The target is acyl carrier protein, a small, acidic protein that shuttles growing fatty acid chains between enzymes. The site is a mostly helical surface where acidic side chains and a pair of lysines border hydrophobic patches.

Target sequence: MSDIADKVKKIVVEHLGVDESKVTPDASFIDDLGADSLDTVELVMAFEEAFSVEIPEDAAEKIATVKDAIDYIEKQKAA

The starting binder is an antibody Fv: VH: QVQLVQSGAEVKKPGASVKVSCKAFGYNFDKSRIHWVRQAPGQGLEWVGWIRPHKGKTNYAQKFQGRVTMTRDTSISTAYMELSRLRSDDTAVYYCARAFIGRRKLDIWGQGTMVTVSS VL: DIQMTQSPSSVSASVGDRVTIACRASESVIKFLNWYQQRPGKAPQLLIKAASKLQSGVPSRFSGSGSGTDFTLTINSLQPEDFATYYCQQGLSSGSTFGGGTKLEIK

Modelled complex:
């Protein structure tokens, strides 16, 4: 499991207060992890802060699952 | 322009309750969390809990579960913290503070409300 | 709960000195570490966010560093107004946790 994936998982667990076992790559923030719209804004901002990346609104709209977040951040870091 | 203004000092007897208000100015009250942090005389900062005004979701420190209730009235941009069954060690300055939207840093603090619990 | 430990609990220093304050988390908080300054009789004020980013209006003599579990606040060329108590705070978990504070005293 990558360092980025570990940190994303920890951020999600801690920000949403969910069981670590539920935070799988395919888990949807809204549908599976119980995030509301303000929670998703908070998560995106937490990812930007933790990884020093920008996640513009149109990119944030495409981040629905844990894997989506990991993939986006990995792509930004590889560039 | 952005500020939090708290209600005045309170003197209470053990066993009573206190309700402190925190009125917000100059920003969208509904979206940002309001944290409550207390400081006993000569002591450090102790987190009590937060409320998110949008739907009133709360999170309380374990120490205060069952004694603290946080509410809000969005029509007047005001958050409230009520602490019941007061004891002398609840004597403290109680601060409200805004967490900047989407972040857990406390960038705007109220002036503090002294609550004194004595017989 | 993520426990935050500050050291030292107090420090005496002179105007012009360089002071370093440490904060350690019981588990990784990534970069979610904030520093607050509290002058006597006043509410705390946000000083540093995200471990190293200065809040608007904070003088450049303040700096923060670290990630994971170990963080530092450094004040270069100490000024009279810097004599205050400093707190670290983790912002990773839903509930916030503060360090015990470091009182910076003159001399």
């Amino acid at each position: 499991m990558s360092d980025i994936a570990d940190k994303v998982k920890k951020i999600v667990v801690e920000h949403l207060g969910v069981d670590e076992s539920k935070v799988t790559p395919d888990a949807s923030f809204i549908d599976d992890l119980g995030a509301d719209s303000l929670d998703t804004v908070e998560l995106v901002m937490a990812f930007e802060e933790a990884f020093s990346v920008e996640i513009p609104e149109d990119a944030a709209e495409k981040i629905a699952t844990v894997k989506d977040a990991i993939d986006y951040i990995e792509k930004q870091k590889a560039a | 322009q952005v500020q939090l203004v708290q209600s005045g000092a309170e003197v209470k007897k053990p066993g009573a309750s206190v309700k402190v208000s925190c009125k917000a100015f100059g920003y969208n009250f509904d979206k940002s969390r309001i944290h409550w942090v207390r400081q006993a005389p000569g002591q450090g900062l102790e987190w009590v809990g937060w409320i998110r005004p949008h739907k009133g979701k709360t999170n309380y420190a374990q120490k205060f579960q069952g004694r603290v209730t946080m509410t809000r009235d969005t029509s007047i941009s005001t958050a409230y913290m009520e602490l019941s069954r007061l004891r002398s060690d609840d004597t403290a300055v109680y601060y409200c503070a805004r967490a900047f939207i989407g972040r857990r840093k406390l960038d705007i603090w109220g002036q503090g409300t002294m609550v004194t619990v004595s017989s | 709960d993520i426990q935050m430990t500050q050291s030292p609990s107090s420090v005496s220093a002179s105007v012009g000195d360089r002071v370093t304050i440490a904060c350690r988390a019981s588990e990784s908080v990534i970069k979610f570490l904030n520093w607050y300054q509290q002058r006597p009789g006043k509410a705390p004020q946000l000083l540093i966010k995200a471990a190293s980013k200065l809040q608007s209006g904070v003088p450049s003599r303040f700096s923060g560093s670290g990630s994971g579990t170990d963080f530092t606040l450094t004040i270069n060329s100490l000024q009279p107004e810097d004599f205050a108590t400093y707190y670290c705070q983790q912002g990773l978990s839903s509930g916030s946790t503060f360090g015990g504070g470091t009182k910076l005293e003159i001399k």

Binder residues are marked HC (heavy chain) or LC (light chain) and numbered sequentially along each chain; unmarked residues belong to the target. Every structure here, and every gain, loss or tie, is computed rather than measured.

At the start, HC R33 and HC R52 form salt bridges within the acidic cluster of D36, D39 and E42, while LC I30, LC F32 and LC L92 gather around I11. Each trial mutates the parent sequence, meaning the best design so far, and is compared with it.

What happens with HC I101L/LC L92D? HC I101, in CDR-H3, only grazes M45. LC L92, in CDR-L3, rests against K10, I11 and E14 and makes a backbone hydrogen bond to H15.

Prediction: The pair is predicted to impair binding severely, and no reliable pose emerges. Placing aspartate beside hydrophobic I11 and acidic E14 is a plausible cause, though the trial cannot separate the two mutations.

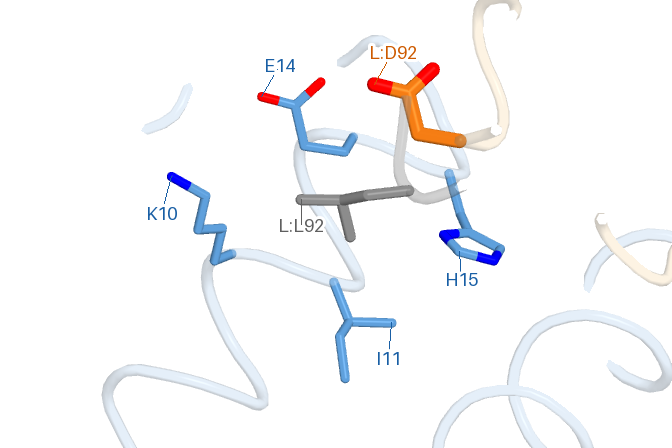
LC L92D is laid onto the parent's pose near K10, I11, E14 and H15, with the old side chain gray, the new one orange and target residues blue. In every panel, a dashed line is a polar contact in that particular model; the text follows the consensus of the predictions, so the two can differ.

What does LC K31N do? This CDR-L1 lysine lightly brushes the target's E49, A50 and S52.

Prediction: It is predicted to improve binding and joins the parent sequence. The asparagine hydrogen-bonds to the backbone of E49, suggesting that a short amide fits here better than a long, flexible lysine.

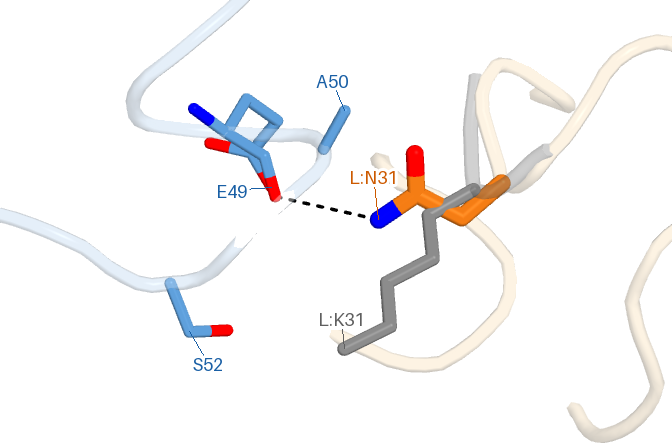
LC K31N is shown with target residues E49, A50 and S52.

How does LC S28M fare? The serine, also in CDR-L1, just reaches K10.

Prediction: Binding is predicted to stay about the same, so serine remains. Methionine lies against K7 and K10, but contact with mobile lysines may be worth little.

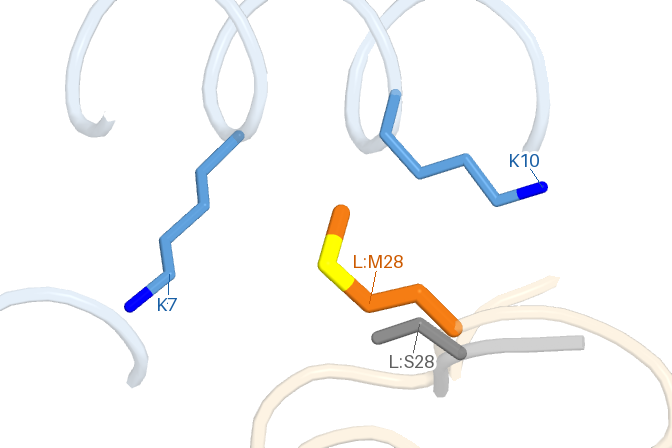
LC S28M appears beside the target's K7 and K10.

What about LC S93H? This CDR-L3 serine sits against E14.

Prediction: The mutation is predicted to weaken binding and is dropped. Histidine keeps the contact and hydrogen-bonds to E14, but the backbone-to-backbone hydrogen bond between LC S94 and E14 disappears. The larger ring may push the loop out of position.

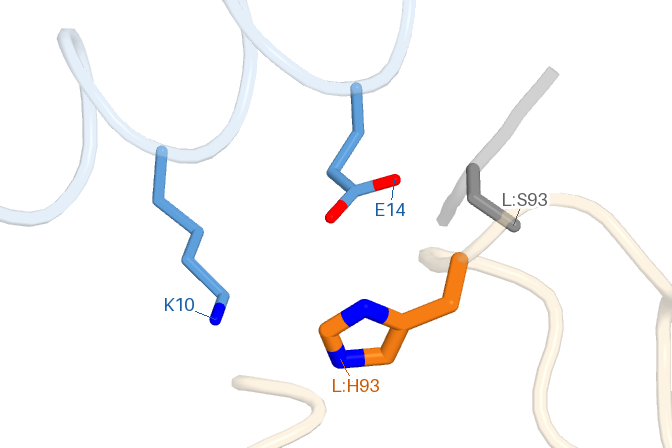
LC S93H is drawn with the target's K10 and E14.

What follows from LC G95T? This glycine in CDR-L3 has no consistent contact with the target.

Prediction: Threonine is predicted to strengthen binding and is carried forward. It makes no consistent contact either, yet new hydrogen bonds link HC R104 to H15 and LC S93 to E14. Replacing a flexible glycine probably steadies the loop and helps position nearby residues.

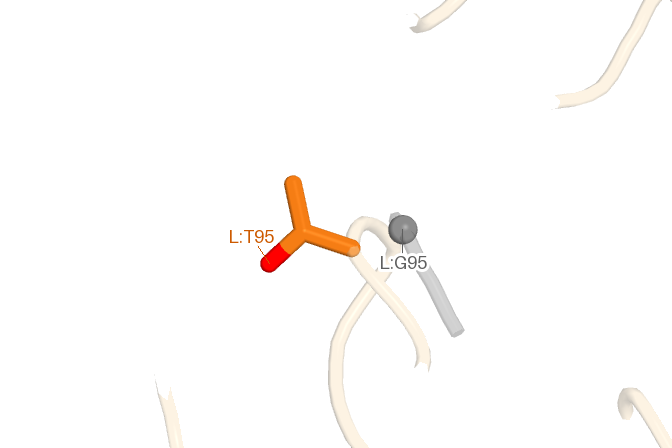
LC G95T is shown with no target residue close enough to draw.

How does LC S28M behave with LC T95 in place? The serine still only skims K10.

Prediction: Once more, predicted binding is essentially unchanged, and the mutation is left out. Methionine now leans on K10 alone, apparently to little benefit.

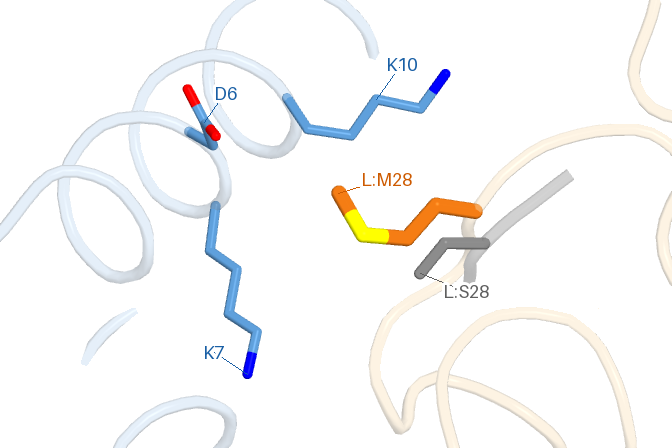
LC S28M appears with the target's D6, K7 and K10.

What does LC S93I do? In the current parent sequence, the serine both touches E14 and hydrogen-bonds to it.

Prediction: Isoleucine is predicted to diminish binding sharply, leaving no dependable pose. Its side chain cannot form that hydrogen bond, and its branched bulk may crowd the loop.

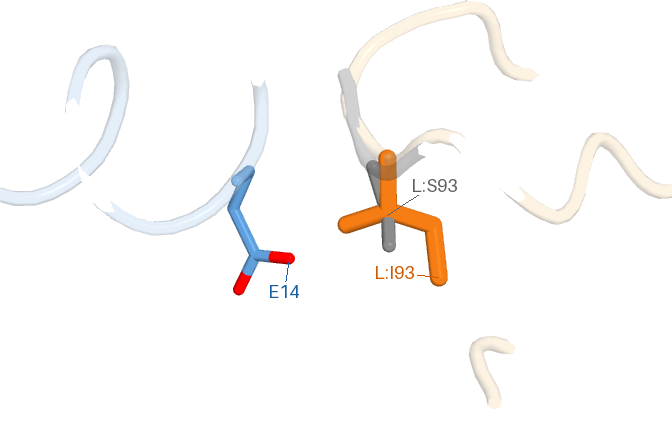
LC S93I is shown next to the target's E14.

And LC S28Y? The serine's contact is still a faint one with K10.

Prediction: Tyrosine is predicted to impair binding. It settles against K7, which does not explain the loss. Since methionine is tolerated, a rigid ring may be harder to accommodate than a flexible chain.

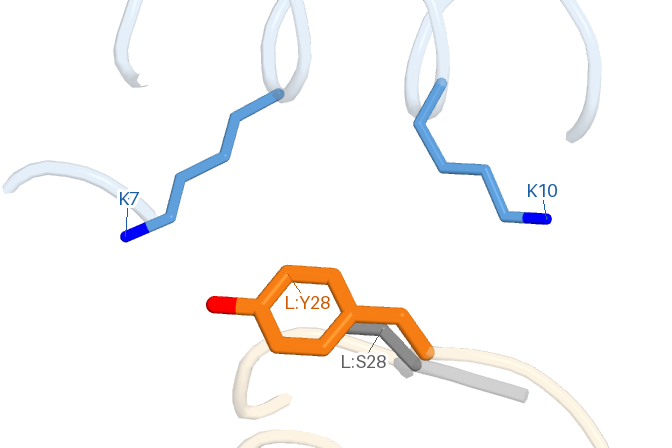
LC S28Y is drawn beside the target's K7 and K10.

What comes of HC G102R/LC E27L? The CDR-H3 glycine lies at the edge of contact with H15, E42, M45 and A46. The CDR-L1 glutamate forms a salt bridge with K10 but sits near the like-charged E14.

Prediction: Together they are predicted to weaken binding greatly. The arginine meets M45, while the leucine gives up the salt bridge and hardly reaches K10. HC K31 loses L38, and HC R104 and LC L92 lose their backbone-mediated hydrogen bonds with H15. Crowding by arginine, the missing charge pair or both could be responsible.

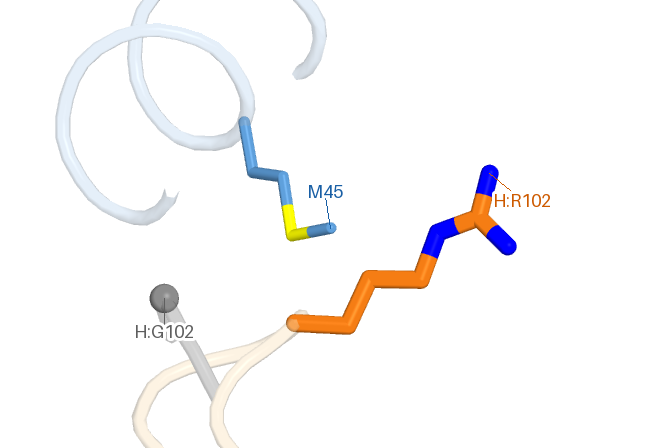
HC G102R is shown with the target's M45, the old binder laid onto the new pose.

How does HC R104H/LC I30D fare? The CDR-H3 arginine lies against H15 and hydrogen-bonds to it, including to its backbone. The CDR-L1 isoleucine contacts K7 and I11.

Prediction: This combination is predicted to impair binding heavily, with no trustworthy pose. Histidine may lack arginine's reach, and aspartate puts a charge beside hydrophobic I11, but their separate effects are unknown.

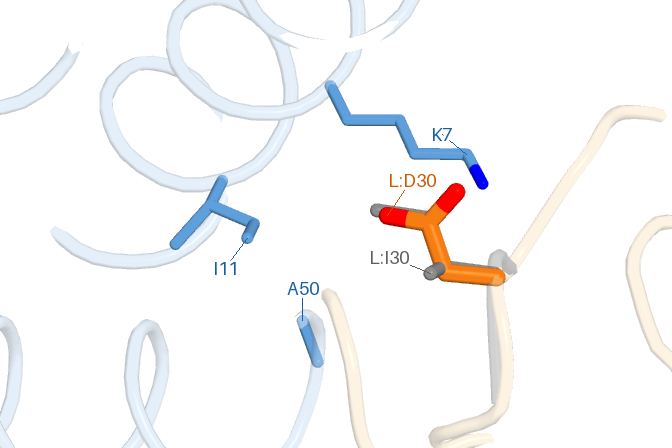
LC I30D is laid onto the parent's pose near the target's K7, I11 and A50.

What about LC F32G/LC G91N? The CDR-L1 phenylalanine covers the target's I11, H15, A46 and A50, while the CDR-L3 glycine grazes H15.

Prediction: The pair is predicted to diminish binding greatly. Neither new residue holds a contact, HC I101 loses M45, and LC K53 loses its salt bridge with E49. Removing the ring probably leaves a hydrophobic patch uncovered, although the asparagine may contribute too.

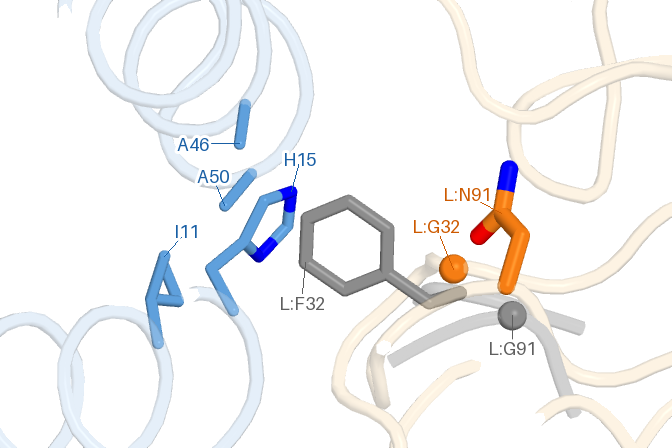
LC F32G/LC G91N is shown with the target's I11, H15, A46 and A50.

What does HC F100Y do? This CDR-H3 phenylalanine rests on M45.

Prediction: It is predicted to leave binding about level, and phenylalanine stays. Tyrosine has no lasting target contact, which suggests that this particular touch on M45 contributes little.

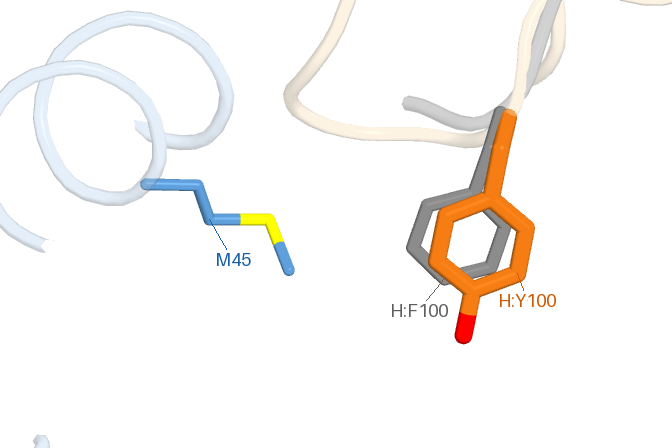
HC F100Y appears with the target's M45.

What happens with HC R103N/LC S94R? The CDR-H3 arginine lies against E49 and forms a salt bridge with it. The CDR-L3 serine hydrogen-bonds to E14, backbone to backbone.

Prediction: The pair is predicted to boost binding, and both mutations enter the parent sequence. HC N103 scarcely reaches E49, while LC R94 keeps the E14 bond and adds a hydrogen bond to the backbone of L16. That bond may outweigh the lost salt bridge, but neither mutation is tested alone.

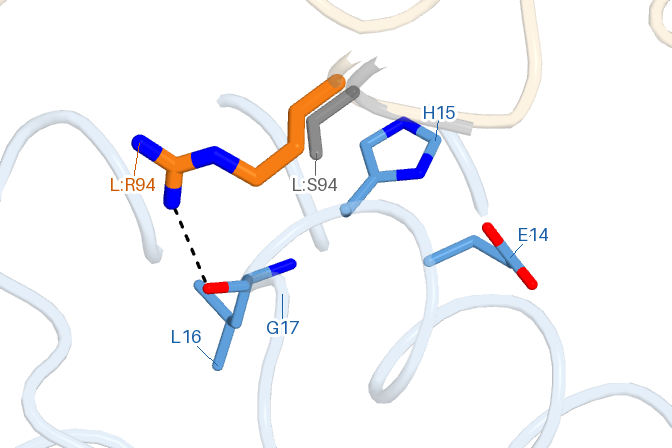
LC S94R is drawn with the target's E14, H15, L16 and G17.

How does LC S93R fare? The serine still sits against E14 and hydrogen-bonds to it.

Prediction: Arginine is predicted to weaken binding drastically, despite forming a salt bridge with E14. Elsewhere, HC R33 loses its salt bridge with D39 and LC I30 loses contact with K10. As with histidine and isoleucine, size is the likely problem, and a matching charge does not seem to compensate.

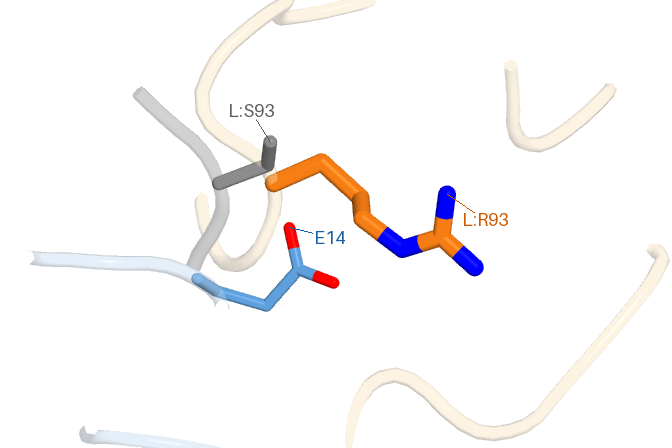
LC S93R is shown beside the target's E14.

What follows from LC A50Y? This CDR-L2 alanine touches E49.

Prediction: Predicted binding holds roughly steady, so alanine is kept. Tyrosine rests on the same residue, and its extra bulk appears to find no new partner.

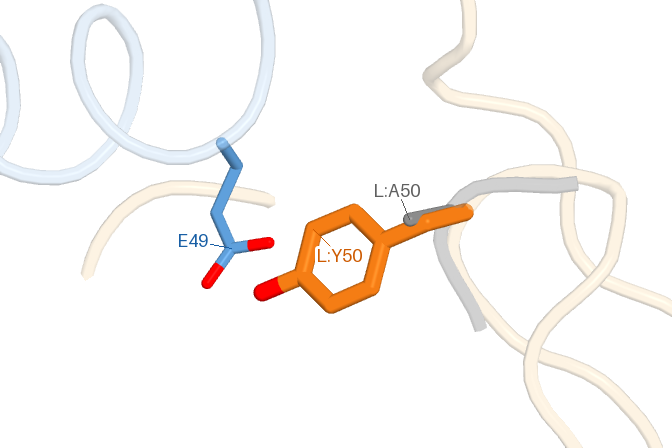
LC A50Y appears next to the target's E49.

What does LC F32V do? The phenylalanine now lies across the target's I11, A46 and A50.

Prediction: Valine is predicted to impair binding severely. It makes no stable target contact, so although hydrophobic, it is probably too short to reach the patch. This single mutation supports the suspicion raised by LC F32G that the large ring matters.

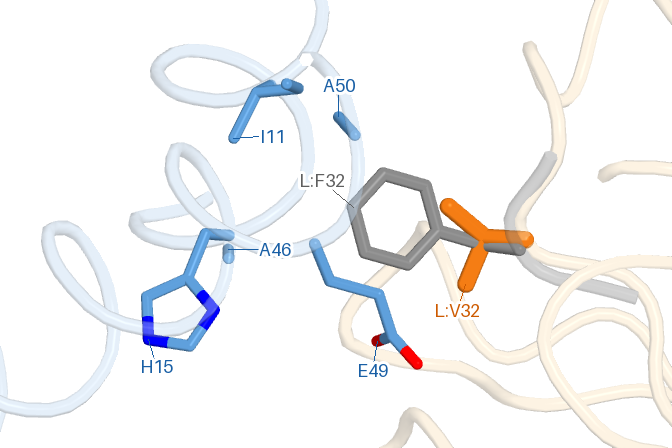
LC F32V is drawn with the target's I11, H15, A46, E49 and A50.

The best design overall carries HC R103N and LC K31N/S94R/G95T, a set predicted to improve binding greatly over the start, with a confidently modelled interface.

Final sequence: VH: QVQLVQSGAEVKKPGASVKVSCKAFGYNFDKSRIHWVRQAPGQGLEWVGWIRPHKGKTNYAQKFQGRVTMTRDTSISTAYMELSRLRSDDTAVYYCARAFIGNRKLDIWGQGTMVTVSS VL: DIQMTQSPSSVSASVGDRVTIACRASESVINFLNWYQQRPGKAPQLLIKAASKLQSGVPSRFSGSGSGTDFTLTINSLQPEDFATYYCQQGLSRTSTFGGGTKLEIK

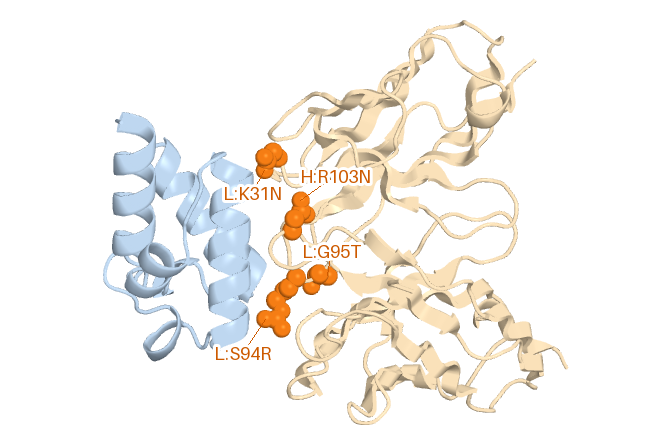
The whole final complex shows the target in pale blue and the binder in pale orange, with side chains that differ from the start as orange spheres.

Against this target, the predictions favor positive charges facing the acidic residues. In the best design, HC R33, HC R52 and HC K57 engage the D36, D39 and E42 cluster, and LC K53 pairs with E49, though no trial mutates these positions. The hydrophobic surface around I11 calls for a large ring at LC 32, flanked by nonpolar side chains at LC 30 and LC 92.

The predictions also favor hydrogen bonds to the target's backbone, as from LC N31 to E49, HC R104 to H15, and LC R94 to E14 and L16. In CDR-L3, they prefer a small serine at LC 93 and threonine over glycine at LC 95.

They argue against enlarging LC 93, shrinking LC 32 or placing tyrosine at LC 28. Paired mutations add more tentative warnings against aspartate near I11, bulk at HC 102, and replacing LC E27 or HC R104. A new contact seems most useful when it leaves the surrounding backbone hydrogen bonds and hydrophobic packing intact.